Interviewer: We start from a 75-residue minibinder against a DUF1569 domain-containing protein from a Saprospiraceae bacterium.

Target: MKKPLILNNLGEVVTFLDRIESNPDIPVSGDWDAFQNLSHCALTMEFTLEGYPLMHSKLFRVTVGKLAFHYFDWRGYMQHDTSEPTKGTKPFPPNGTLAGIQRLRKAINAFDAWQGKLQPHEAFGSLTKNQYAHFHSMHIANHLEQFQF

Starting binder: MKEEKEEEKEILKEDVEAAEKLKEEIKKDIKELANEEGLEKDRKKGEYLWEELEKQLKEEKKLLEELEEELEELQ

Predicted structure:
């Protein structure tokens, strides 16, 4: 098993995106290309502000989901199927790496600037902005493991 | 009605699948922690979370079973 990529915050994510932007032809393993991975991550961040299209049950979100979030938050990383789209969405079609980077940067900037109500996560339920920032850092790091520097 | 209950059934099935995957993930981590000295607190935390997850999953499975019985009555 490959060791997990640990990104502790969105600033570290941005630094990693700078590496990709400097060498956009980096091979990407798995079923999704660079754009598909990056845009999926961006879409998940956009849902934090807009709302997730499909949700686990309320019971799950206040019980199993909360336990799951605290487990991952404590462990510091997630390693899930990187070819599974967000519930209620389809995989993105292939496209260029720089377009994916641009979408994800925009999503990160919008999240950082957001001062309004955050929508509940599809599985973890209500999270604070700091908890969401860490979740997104772990989620994005998991997808960035596919990039073969 | 019946269409709404079928949708709820699918949601509960996804809840169960997600919880089962988490149980396996925690079990794997517990096994890895048992192979290293000095990690007893982390191993105990994993075991506690696995047991709590099992309790919570039992409730989800009960709801799914009850809903499946209701749907059979509506056929």

How does it sit?

Designer: Two binder helices lie against a largely hydrophobic helical stretch of the target, from Leu59 to Arg75, with polar contacts near both ends. Every structure and binding effect here is computed, not measured. Each step mutates the binder and is compared with the reference, the best design so far.

Interviewer: The first step combines Ile11→Leu, Asp29→Ser and Asp42→His. What do the original residues touch?

Designer: On the target, Ile11 meets His56 and Ser57, Asp42 meets Trp74, and Asp29 hydrogen-bonds to Tyr71 and forms a salt bridge with Arg75. Predicted binding is much weaker. His42 gains hydrogen bonds to Trp74 and Ser29 still bonds to Tyr71, but the salt bridge goes and Leu11 only grazes Ser57. Those losses may outweigh the gains.

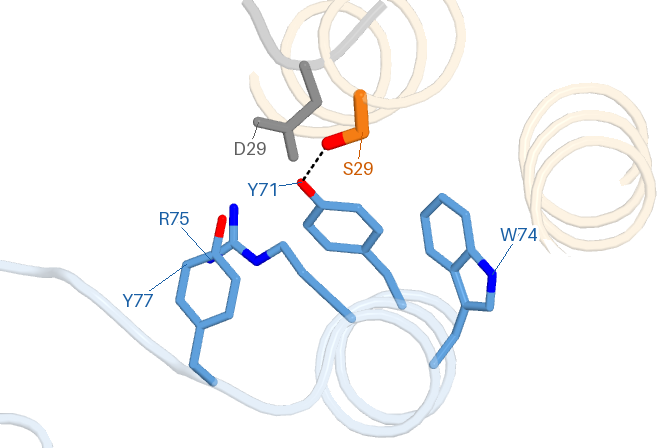
Asp29→Ser near target Tyr71, Trp74 and Arg75, with the old side chain gray, the new one orange and target residues blue. Here and below, any dashes link polar atoms that lie close in one sampled model; some don't hold up in repeat predictions, and the text doesn't count them.

Interviewer: What about Glu25→Asp?

Designer: Glu25 rests on the target's Phe72 and pairs with Arg75. The predicted effect is negative. Asp25 loses both contacts and just brushes Gln79. It has the same charge but one carbon less, so it probably lacks the reach.

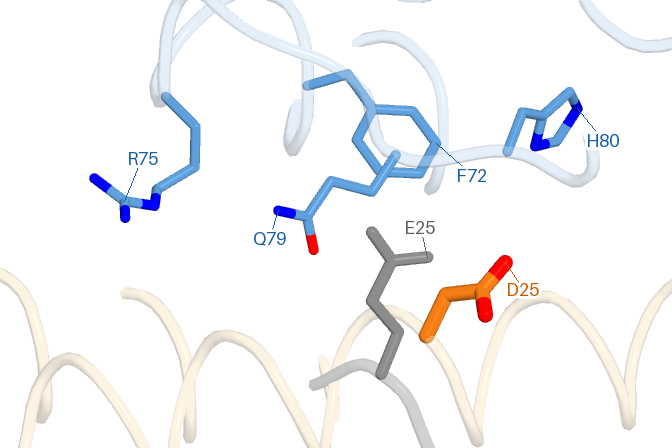
Glu25→Asp beside target Phe72, Arg75 and Gln79.

Interviewer: And Asp29→Met, at that link to target Tyr71 and Arg75?

Designer: The calculation strongly disfavors it. Methionine lies against both residues but replaces neither the hydrogen bond nor the salt bridge, suggesting that packing is a poor substitute here.

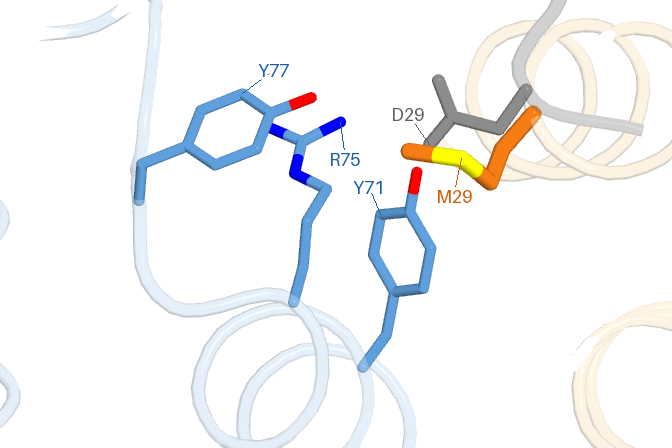
Asp29→Met with target Tyr71, Arg75 and Tyr77.

Interviewer: On the second helix, how does Leu53→Phe fare?

Designer: Leu53 sits against the target's Val64. The mutation is predicted to diminish binding sharply. No reliable pose emerges, so I can only infer that the ring is too bulky for this spot.

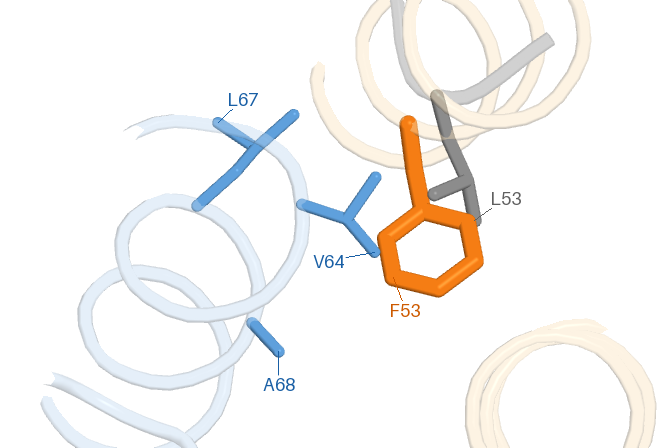
Leu53→Phe near target Val64, Leu67 and Ala68.

Interviewer: Next is Leu22→Glu.

Designer: Leu22 nestles against target Ala68 and Phe72. Glutamate is expected to reduce affinity greatly, and the binder's placement becomes uncertain. Burying a charge on this nonpolar surface is probably costly.

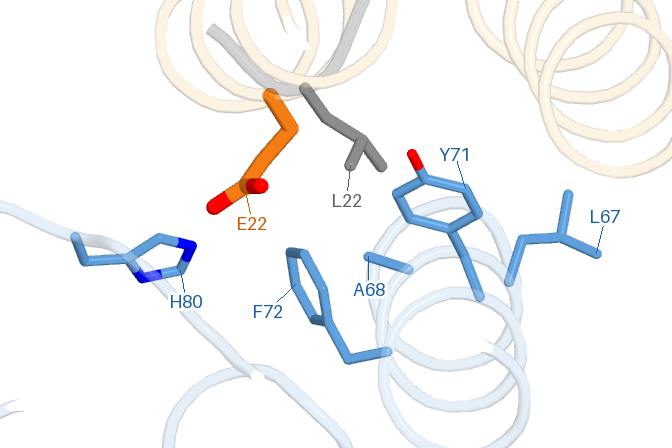
Leu22→Glu among target Leu67, Ala68, Tyr71 and Phe72.

Interviewer: What does Glu14→Gly do?

Designer: Glu14 forms a salt bridge with the target's Lys87. Predicted binding is essentially unchanged, and the reference stays. Glycine gives up that bridge and merely skims His56, so this ion pair seems to contribute little.

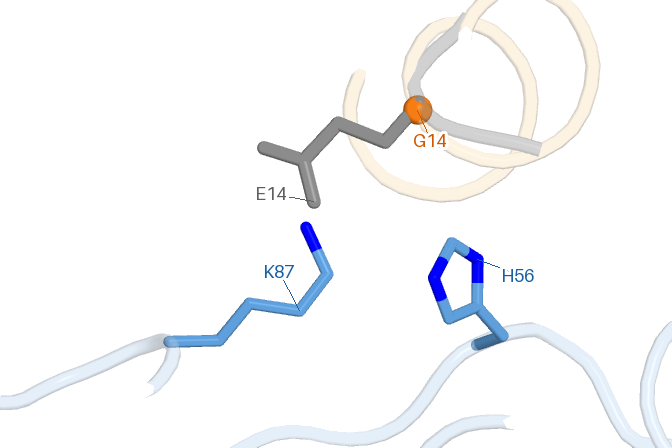
Glu14→Gly with target His56 and Lys87.

Interviewer: Now Ile11→Tyr, Asp15→Gln and Leu49→Met together?

Designer: Ile11 touches target His56 and Ser57, while Asp15 hydrogen-bonds to both and contacts Phe60. Leu49 lies on Leu67 and Tyr71. The predicted effect is strongly negative, with no dependable pose. Disturbing Asp15's bonds could be responsible, but the mutations can't be separated.

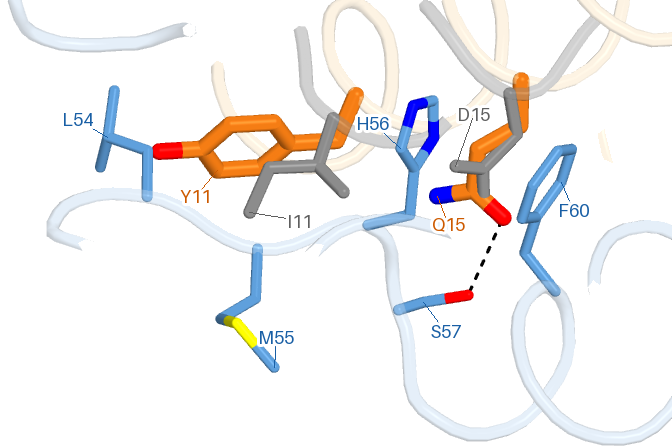
Asp15→Gln and Ile11→Tyr near target His56, Ser57 and Phe60.

Interviewer: How about Leu22→Val, Asp42→Phe and Glu52→Leu?

Designer: Leu22 covers target Ala68 and Phe72, Asp42 meets Trp74, and Glu52 hardly reaches Leu67. Predicted binding is weaker. Phe42 stays on Trp74 and Leu52 settles onto Leu67, but the smaller Val22 loses Phe72, which may be where the cost lies.

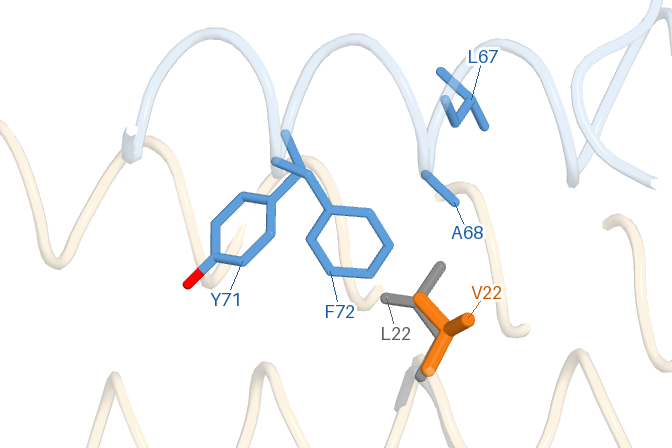
Leu22→Val near target Ala68, Tyr71 and Phe72.

Interviewer: Then come Asp29→Glu, Glu52→Asp and Leu63→Tyr.

Designer: Asp29 holds target Tyr71 and Arg75, whereas Glu52 and Leu63 only graze Leu67 and Leu59, respectively. The set is heavily disfavored by the calculation, and no convincing arrangement is found. Position 29 may need aspartate's length as well as its charge, though either other mutation could be responsible.

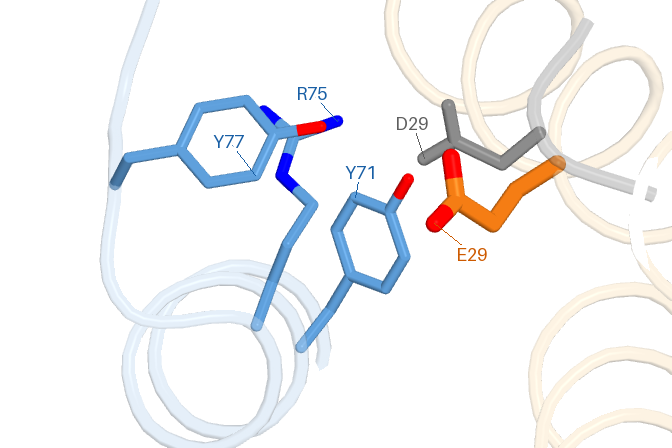
Asp29→Glu beside target Tyr71, Arg75 and Tyr77.

Interviewer: What happens with Leu12→Asn, Glu14→Ile and Asp29→Gly?

Designer: Leu12 brushes target Ser57, Glu14 pairs with Lys87, and Asp29 bonds to Tyr71 and Arg75. This step is expected to reduce affinity substantially. Asn12 makes no lasting contact, Ile14 leans on Lys87, and Gly29 scarcely meets Tyr71. I suspect the loss of Asp29, since removing Glu14's bridge alone made little difference.

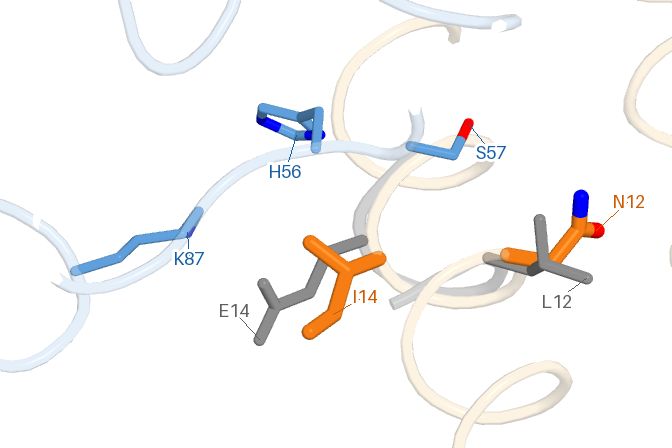
Glu14→Ile and Leu12→Asn near target His56, Ser57 and Lys87.

Interviewer: And Leu49→Phe by itself?

Designer: Leu49 lies on the target's Leu67 and Tyr71. Predicted binding is much stronger, and this becomes the reference. Phe49 keeps both contacts and adds His70, while the binder's Leu53 now reaches Leu67. The ring probably fills this partly aromatic patch more completely.

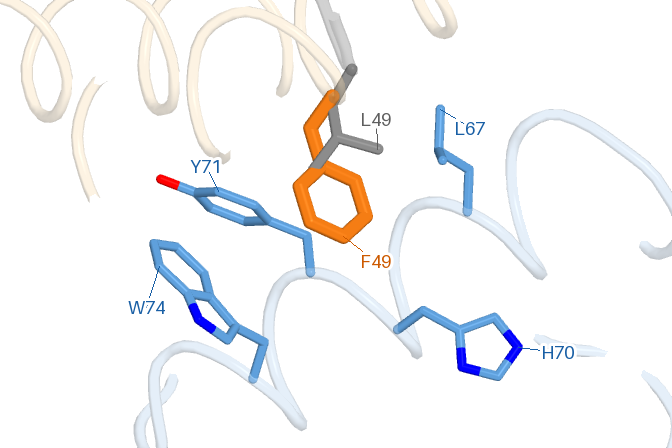
Leu49→Phe among target Leu67, His70, Tyr71 and Trp74.

Interviewer: From there, what of Asp15→Phe, Phe49→Trp and Gln56→Ser?

Designer: Asp15 bonds to target His56 and Ser57, and Phe49 spans Leu67, His70 and Tyr71. Gln56 contacts Thr63 and Val64, bonding to the latter's backbone. The combination is predicted to diminish binding severely, leaving the pose unresolved. Tryptophan may be too large, but lost hydrogen bonds could explain it too.

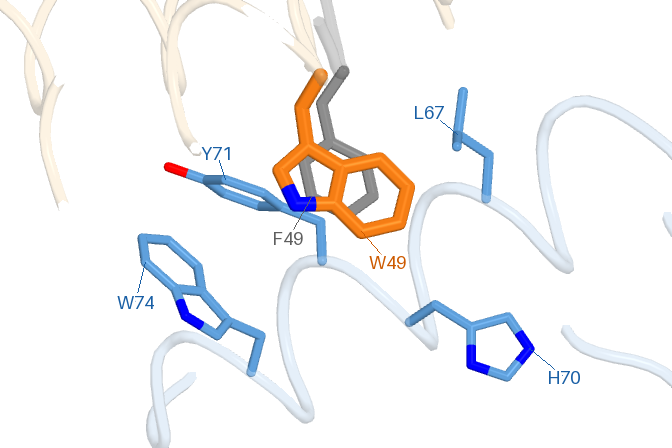
Phe49→Trp near target Leu67, His70, Tyr71 and Trp74.

Interviewer: How does Glu25→Asp behave in the Phe49 design?

Designer: Here Glu25's contact is the salt bridge to target Arg75. The predicted effect is negative again. Asp25 holds no steady contact, which supports the idea that length matters.

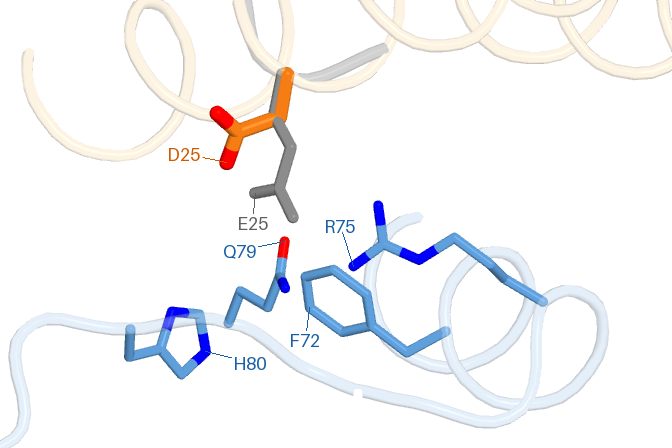
Glu25→Asp in the Phe49 design, with target Phe72, Arg75 and Gln79.

Interviewer: Next are Arg43→Leu, Gln56→Leu and Glu60→Leu.

Designer: Arg43 has no stable target contact. Gln56 touches target Thr63 and Val64, Glu60 touches Leu59 and Phe60, and each hydrogen-bonds to the target's backbone. The trio is predicted to boost binding, so all three carry into the reference. Both hydrogen bonds go. Leu56 keeps its packing, Leu60 makes only glancing contact, and Leu43 stays clear. Nonpolar side chains may suit this greasy surface better, but no single mutation can take the credit.

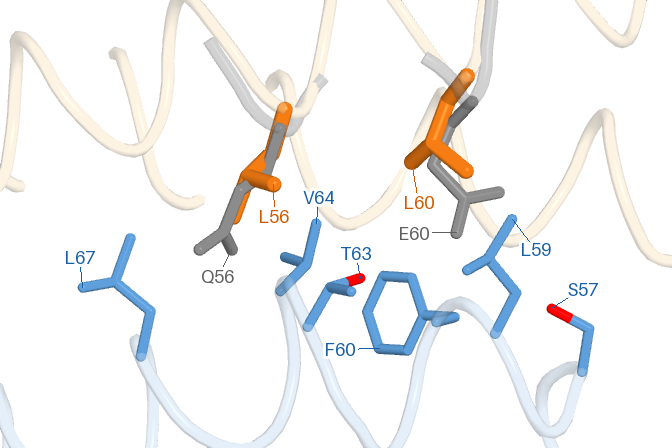
Gln56→Leu and Glu60→Leu along target Leu59, Phe60, Thr63 and Val64.

Interviewer: What about Asp42→Pro?

Designer: Asp42 rests against the target's Trp74. The predicted effect is neutral, and the mutation isn't kept. Proline rests there too, so the contact apparently needs no charge.

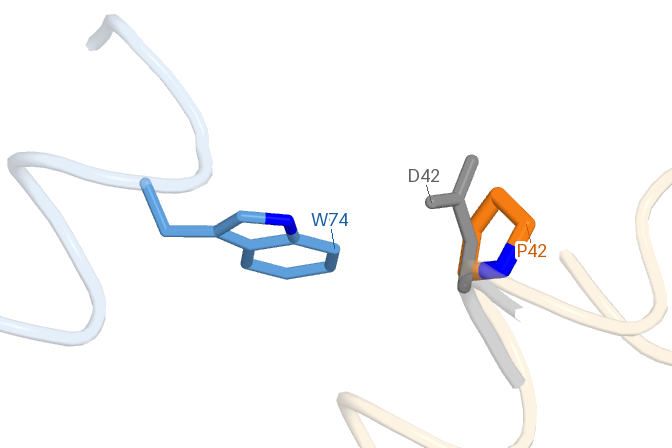
Asp42→Pro beside target Trp74.

Interviewer: And Glu72→Ala?

Designer: The binder's Glu72 has no regular partner on the target. Expected affinity stays about level, as does the reference. Alanine makes no contact either, which fits a position outside the interface.

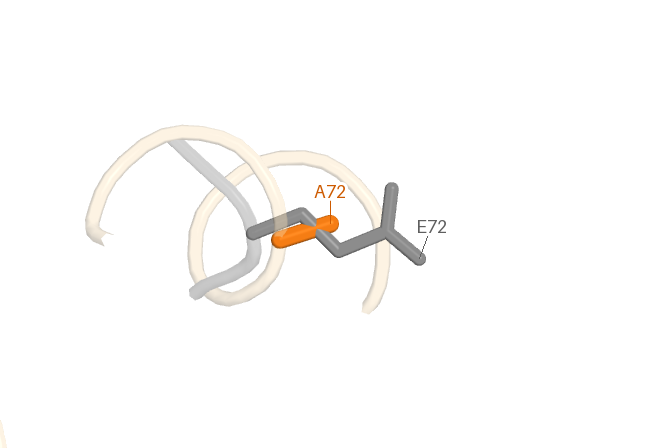
Glu72→Ala, with no target residue near enough to draw.

Interviewer: What do Asp15→Thr, Leu22→Phe and Phe49→Ala give?

Designer: Asp15 bonds to target His56 and Ser57, Leu22 meets Ala68 and Phe72, and Phe49 covers Leu67, His70 and Tyr71. The calculation disfavors the change. Phe22 extends to Leu67 and Tyr71, but Thr15 trades the hydrogen bonds for contact with Val64, and Ala49 keeps only Tyr71. The broader packing at 22 seemingly can't repay those losses.

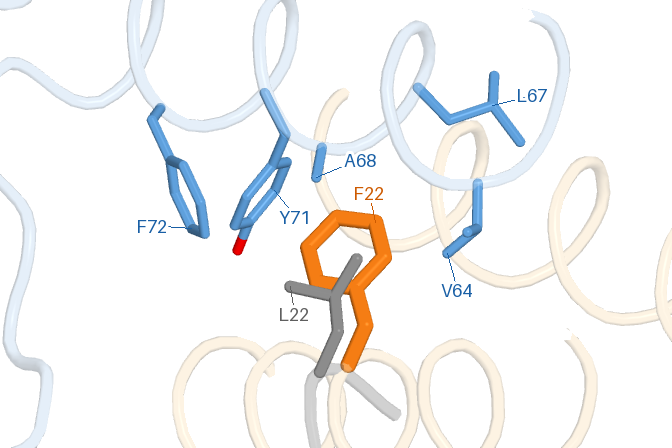
Leu22→Phe among target Leu67, Ala68, Tyr71 and Phe72.

Interviewer: Which design comes out best overall?

Designer: The one carrying Arg43→Leu, Leu49→Phe, Gln56→Leu and Glu60→Leu. Its modelled interface is confident, and predicted binding is far stronger than at the start.

Final binder: MKEEKEEEKEILKEDVEAAEKLKEEIKKDIKELANEEGLEKDLKKGEYFWEELEKLLKELKKLLEELEEELEELQ

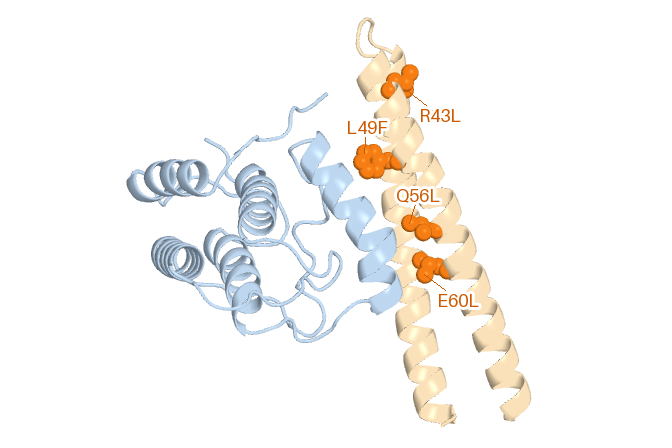
The final complex, with the target pale blue, the binder pale orange and the mutated side chains as orange spheres.

Interviewer: So what does this target want from a binder?

Designer: The predictions favor a hydrophobic center with polar anchors on either side. Phe49 against target Leu67, His70 and Tyr71 is the clearest gain. They also favor Leu22 on Ala68 and Phe72, Leu53 on Val64 and Leu67, and leucines at binder positions 43, 56 and 60 as a group.

For anchors, they favor Asp29 bonded to target Tyr71 and Arg75, and Glu25 reaching Arg75. Asp15 on His56 and Ser57 looks worth keeping, though it only changes alongside other mutations. Binder positions 14, 42 and 72 appear more forgiving. The calculations argue against a negative charge at 22, a bulky ring at 53, a shorter acid at 25 and giving up the polar bonds at 29.